The target is a bacterial molybdenum cofactor biosynthesis protein, or possibly one domain of it: MDTDLMIRIEYLYLSPGHNFFGHHGADAGGHPVLAVREVECVAGRGLRGDRFFDFKPDYKGQVTFFDGAIYDELCIRFDVHDREPSVFRRNIITRGVDLNALIGVEFEIQGVRFLGCAECSPCHWMNQAFGPGTEAALKGRGGLRAKILKDGILRVDDPSV

The starting design is a 63-residue minibinder: MKTVIEEASYMQDGERVDLEVTITWYDNGYPRLRVRATGASNISRRDVIRNALLVAREARRRQ

Predicted structure:
Amino acid sequence: MDTDLMIRIEYLYLSPGHNFFGHHGADAGGHPVLAVREVECVAGRGLRGDRFFDFKPDYKGQVTFFDGAIYDELCIRFDVHDREPSVFRRNIITRGVDLNALIGVEFEIQGVRFLGCAECSPCHWMNQAFGPGTEAALKGRGGLRAKILKDGILRVDDPSV
Amino acid sequence: MKTVIEEASYMQDGERVDLEVTITWYDNGYPRLRVRATGASNISRRDVIRNALLVAREARRRQ
């Protein structure tokens, strides 16, 4: 078996607004999602400017990842062409890696080190945000929750390289 | 840009899997891993990726 692994960053998103974790129900699409070209990763704390920054000690969701290939697949499958990957509310959209293979594994992107912790479960609200059947289509591949082990700056990769 | 070749092995369901991992560290900080896995009859791609990443981490420490 032959395989090739090179992790690339296609999009970076921050969500600076907080909801009360459903105290008044999820505010689907009510809080802004910021597309950024770079983000500061702070070991043990999260992404500076994100709503989960300093959420709690040793939090397993300091940063979240989603696979851009799955986003592309969903766009084709559901004939959706007017939504950005930010609708899934993950921080980092990657390409070139099976994110579930990173669970329990330390990995490095652009000098920043992470520990993959757990799969992000897809949520029912995604059926509204993207289309009916989205939650079911994402079962087992909803993304990766991770800890940051080493400080650094992540940048969106130039798609032409 | 630096390239090294590392060899490793691990057990999958009682069968030995042999890895040859070609690791390239580009000047922009990206590692690229090209992995050949042999030995077991039904090699798990996920396990190959996990073990290749461990090999790459250890190889980086030696640099």

At the site, binder strand 3 pairs with the target's N-terminal strand through backbone hydrogen bonds to Met1, Thr3 and Leu5. Binder helix 1 covers an adjoining nonpolar patch that includes target Ala101 and Val105, bordered by the acidic Asp98, Glu106 and Glu108. All structures and binding changes here are computed, not measured. Each round edits the best design so far, called the parent, and only improvements are carried forward.

Round 1 makes p.Arg50Val in helix 1, where arginine rests against target Ala101 and Val105 and hydrogen-bonds to the Ile103 backbone. The modelled complex seems more loosely bound. Its pose is uncertain, but valine's side chain cannot donate that hydrogen bond, which may explain the loss.

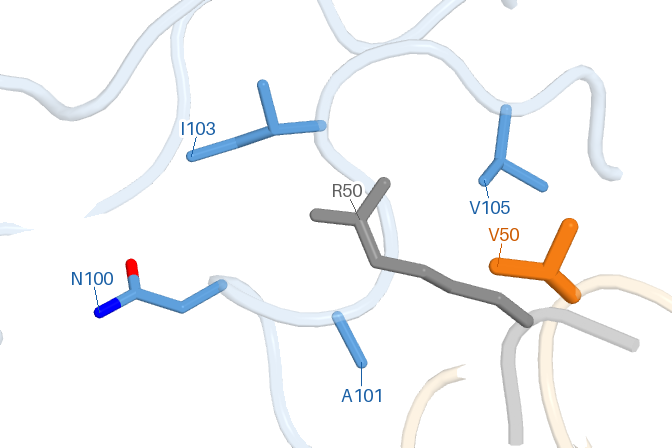
The p.Arg50Val edit, with the old side chain gray, the new one orange, and target Ala101, Ile103 and Val105 blue. These views use one predicted model apiece and draw its polar contacts as dashes; the text counts only contacts that most of the models share.

Round 2 tests p.Val48Thr at a helix position touching target Met1. Modelled with the target, the variant is a far weaker binder. No reliable placement emerges; since threonine is close to valine in size, its hydroxyl is probably unwelcome in nonpolar surroundings.

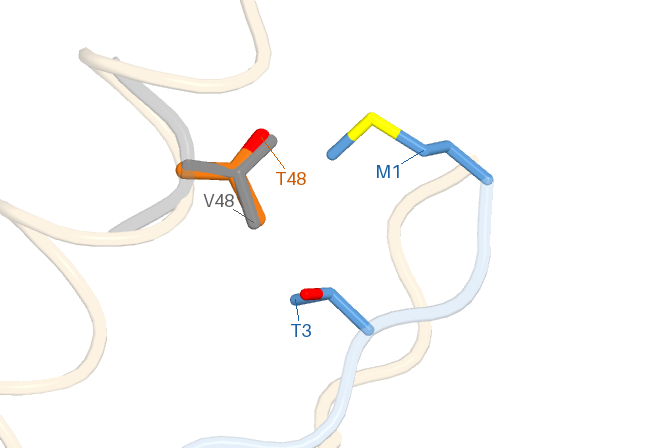
The p.Val48Thr edit beside target Met1 and Thr3.

In round 3, p.Arg46Phe replaces a helix arginine that forms a salt bridge with target Asp98 and lies against Asn100 and Ala101. The binder is expected to grip more loosely than the parent. The new contacts are unresolved, though a rigid ring may fit this edge of the site poorly.

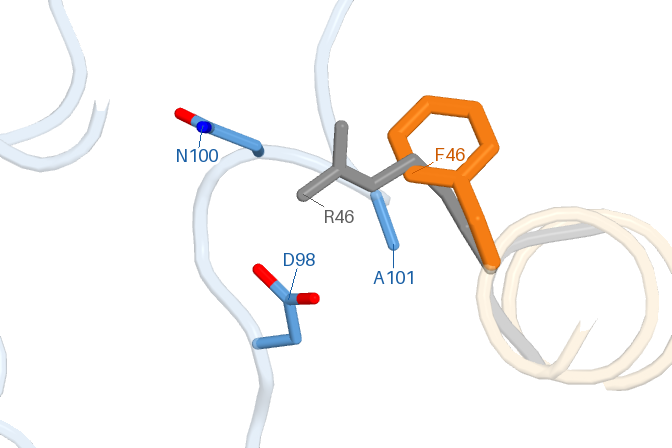
The p.Arg46Phe edit near target Asp98, Asn100 and Ala101.

Round 4 introduces p.Ala37Leu in strand 3, where the alanine backbone pairs with target Met1. The predicted hold loosens sharply. The variant has no dependable pose, and the larger side chain may crowd the end of the paired strands.

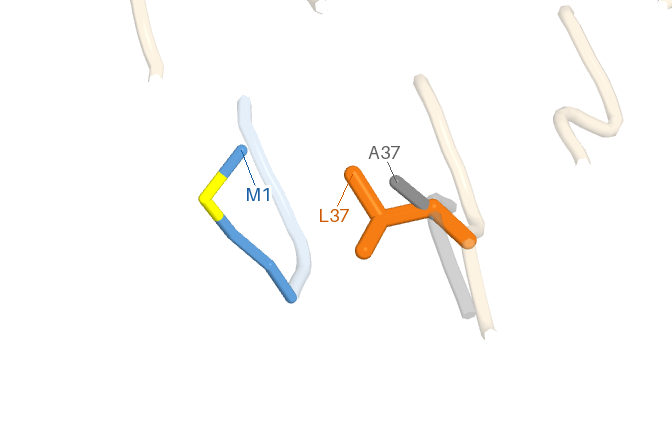
The p.Ala37Leu variant laid onto the parent's pose, with target Met1.

Round 5 makes p.Val35Tyr on the same strand, where valine both packs against target Thr3 and pairs with its backbone. The computed grip is much looser than before. Tyrosine cannot be placed with confidence, but its bulk plausibly disrupts the pairing.

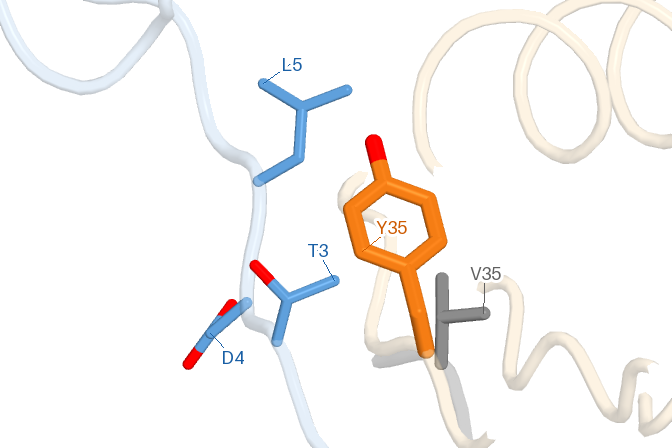
The p.Val35Tyr variant overlaid on the parent's pose, with target Thr3, Asp4 and Leu5.

In round 6, p.Leu53Tyr alters a helix residue lying on target Leu5 and Val105. The modelled complex seems far more tightly bound, and the edit is kept. Tyrosine retains those partners and reaches target Ile7, Leu102 and Phe107, suggesting that its ring fills a hydrophobic hollow more completely. Elsewhere, binder Ile49 gains contact with target Leu5, while binder Tyr30 loses target Arg8.

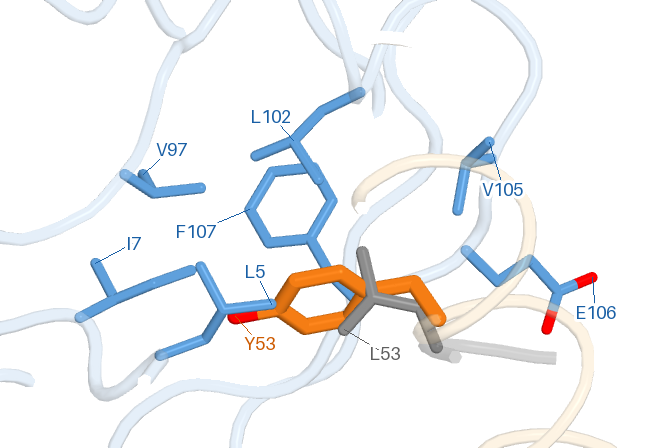
The p.Leu53Tyr edit among target Leu5, Ile7, Leu102, Val105 and Phe107.

Round 7 applies p.Arg60Tyr to the helix arginine that forms a salt bridge with target Glu108. The variant is predicted to be a much weaker binder. Tyrosine only grazes target Arg113 and Lys150, apparently too little to replace the charge pair.

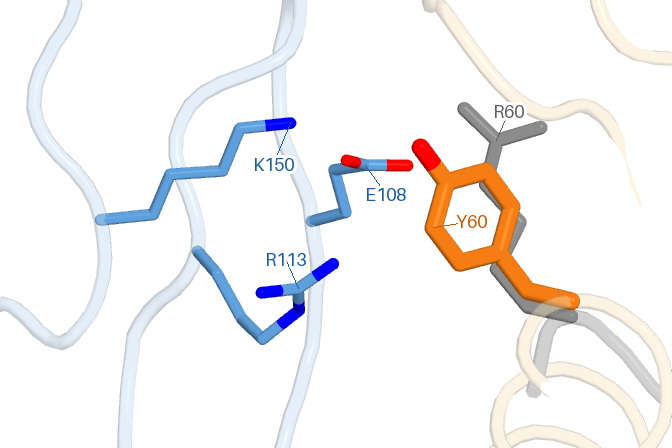
The p.Arg60Tyr edit with target Glu108, Arg113 and Lys150.

Round 8 tests p.Arg46Trp, again replacing the arginine that meets target Asp98, Asn100 and Ala101. The binder is expected to grip far more loosely than the parent. Although the pose is unsettled, this result and that for phenylalanine suggest that aromatic bulk is hard to accommodate here.

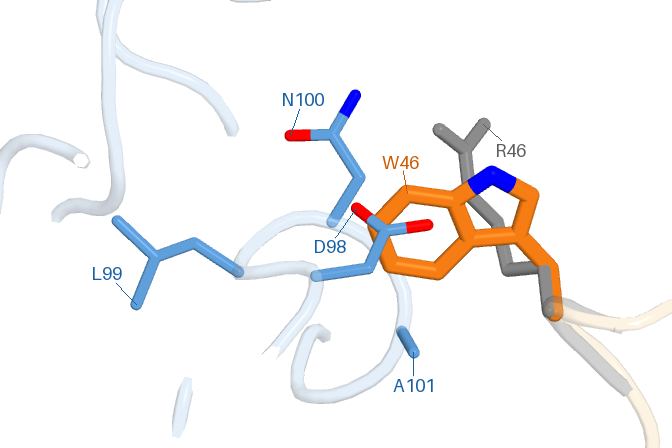
The p.Arg46Trp variant laid onto the parent's pose, near target Asp98, Asn100 and Ala101.

Round 9 makes p.Gly29Thr in strand 3, where glycine shares a backbone hydrogen bond with target Gly111. The computed hold loosens. Threonine instead bonds to the backbone of target Gln110 and leans on that residue, while binder Arg60 adds packing against target Glu108. These contacts do not explain the decline; glycine's backbone freedom may matter.

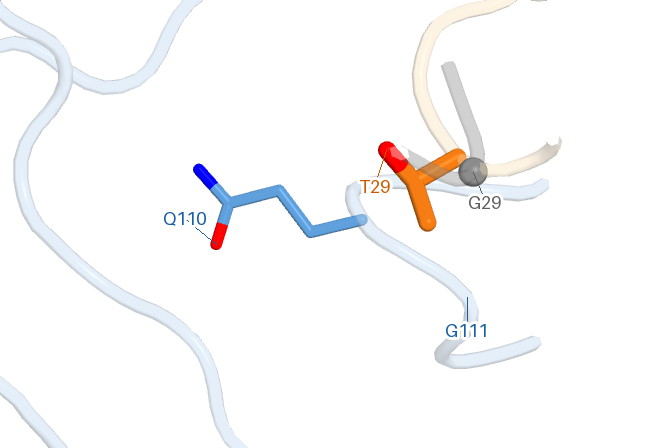
The p.Gly29Thr edit beside target Gln110 and Gly111.

In round 10, p.Pro31Leu replaces a strand 3 proline resting on target Glu108. The predicted grip is tighter than before, and the variant becomes the parent. Leucine merely brushes target Leu5, Met6, Ile7 and Glu108. Binder Gly29 gains a backbone hydrogen bond with target Gln110, and binder Tyr53 loses target Leu5. Removing proline's constraint may let the strand settle better.

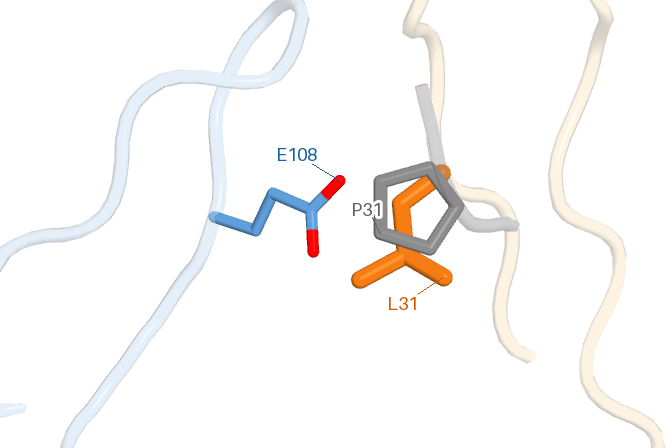
The p.Pro31Leu edit next to target Glu108.

Round 11 introduces p.Val35His at the strand position paired with and packed against target Thr3. The modelled complex seems far more loosely bound. As with tyrosine, no trustworthy pose results, suggesting that a polar ring cannot stand in for compact, strand-favoring valine.

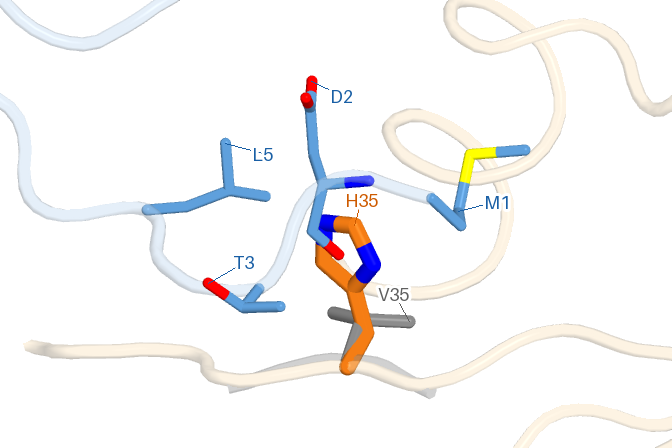
The p.Val35His edit with target Met1, Asp2, Thr3 and Leu5.

Round 12 tests p.Ile49Lys in the helix, where isoleucine contacts target Leu5 and Ala101. In the model, the variant is a far weaker binder. Its geometry is uncertain, but burying a charge in this nonpolar patch is likely to be costly.

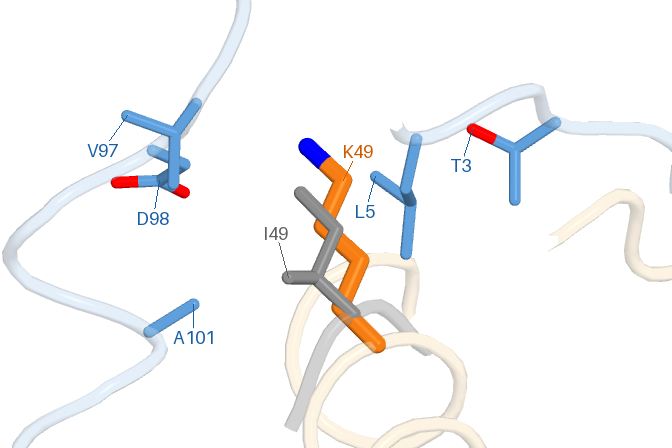
The p.Ile49Lys edit among target Leu5, Val97, Asp98 and Ala101.

Round 13 makes p.Leu54Gly at a helix position with no consistent target contact in this parent. The binder is expected to grip about as tightly, so leucine stays. Glycine likewise makes no lasting contact, while binder Arg46 adds packing against target Asp98. The leucine side chain probably contributes little to the interface.

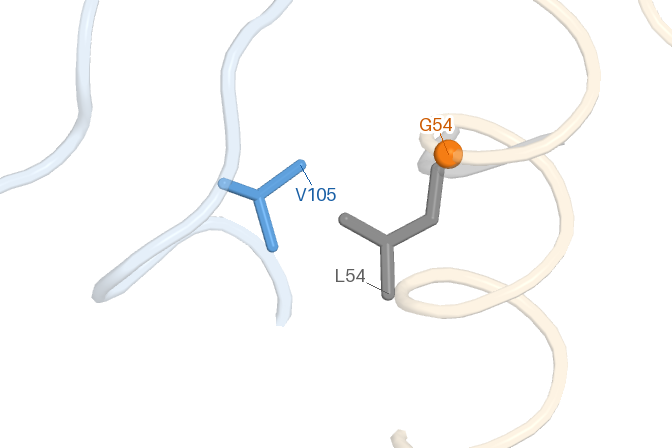
The p.Leu54Gly edit near target Val105.

In round 14, p.Arg57Asn replaces a helix arginine that lies on target Glu106, forms a salt bridge with it, and sits close to target Arg113. The predicted hold tightens, and the edit is carried forward. Asparagine still touches Glu106 and hydrogen-bonds to its backbone and to Arg113. Relief of charge repulsion, together with these bonds, seems to outweigh the lost salt bridge, although binder Arg60 now approaches target Arg113.

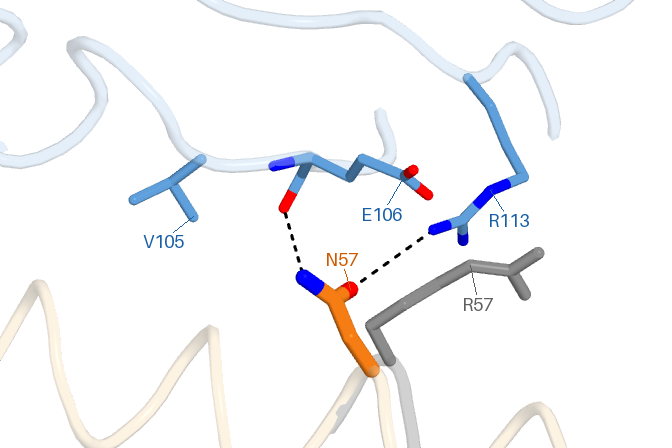
The p.Arg57Asn edit with target Val105, Glu106 and Arg113.

Round 15 repeats p.Ala37Leu on the current parent, whose alanine still pairs with target Met1. The computed grip is looser than before. Leucine keeps the backbone bond and packs against Met1, but binder Arg45 and Val48 lose their packing on that residue, as does binder Val35 on target Thr3. Leucine appears to gain its contact at its neighbors' expense.

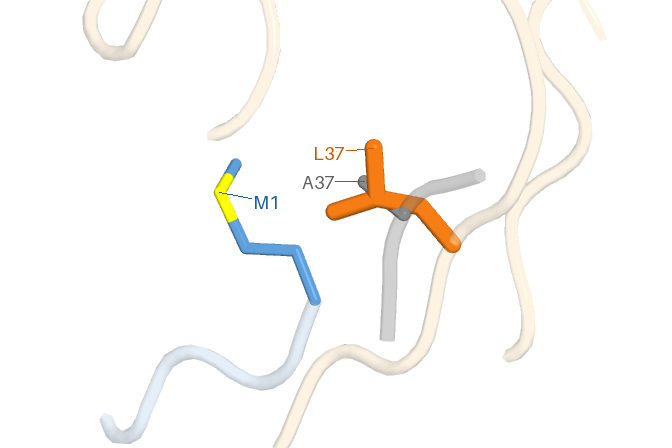
The p.Ala37Leu edit beside target Met1.

Round 16 applies p.Arg46Leu to the arginine bridging to target Asp98 and touching Asn100 and Ala101. The modelled complex seems about as tightly bound, and the parent is retained. Leucine packs against the same residues without a salt bridge. Binder Leu54 loses a contact it has in this parent with target Val105, and binder Asn57 its bond to target Arg113. Given the aromatic variants, shape seems to matter more than charge here.

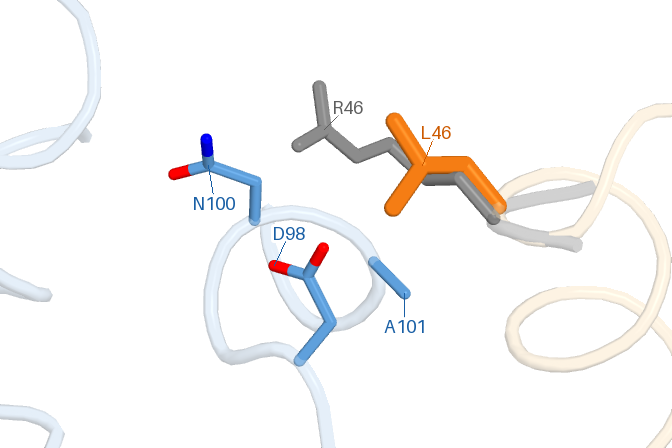
The p.Arg46Leu edit near target Asp98, Asn100 and Ala101.

Round 17 makes p.Asn57Asp, where asparagine touches target Glu106 and hydrogen-bonds to its backbone and to target Arg113. The predicted hold loosens. Aspartate forms a salt bridge with Arg113 but lies against the like-charged Glu106, which gains a salt bridge with binder Arg61. Between oppositely charged target residues, either charge probably meets repulsion.

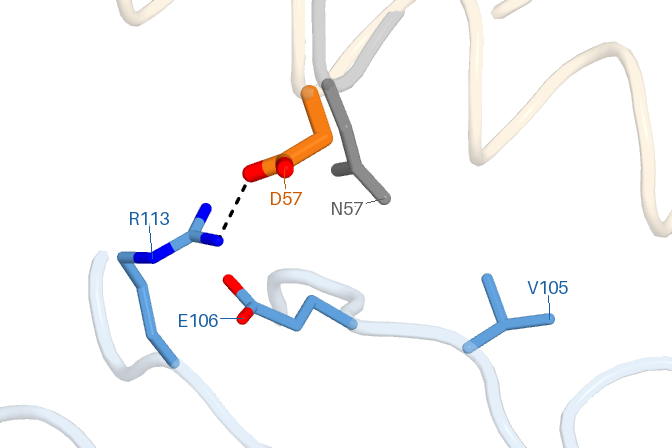
The p.Asn57Asp edit with target Val105, Glu106 and Arg113.

The top-ranked design, p.Pro31Leu/p.Leu53Tyr/p.Arg57Asn, has a confidently modelled interface and is predicted to bind far better than the start: MKTVIEEASYMQDGERVDLEVTITWYDNGYLRLRVRATGASNISRRDVIRNAYLVANEARRRQ

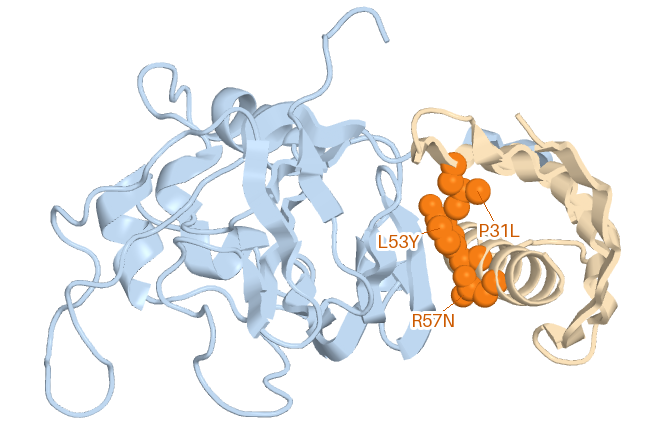
The final complex, with the target pale blue, the binder pale orange and the side chains that differ from the start as orange spheres.

Against this target, the predictions favor a binder strand paired with the target's N-terminus, with compact side chains at Val35 and Ala37, glycine at 29, and leucine over proline at 31. Binder Arg32 and Arg36 form salt bridges with target Asp4 and Asp2, though no edit tests them. On the helix, the largest predicted gain comes from aromatic Tyr53 against target Leu102, Val105 and Phe107, alongside nonpolar binder Val48 and Ile49. Around that patch, the models prefer binder Arg50 for the target's Ile103 backbone, Arg60 for its Glu108, and neutral, polar Asn57 between its Glu106 and Arg113. Binder position 46 accepts arginine or leucine, and 54 tolerates glycine. The predictions disfavor rings at 35, 46 and 60, added bulk at 37, polarity at 48, and charge at 49 or 57.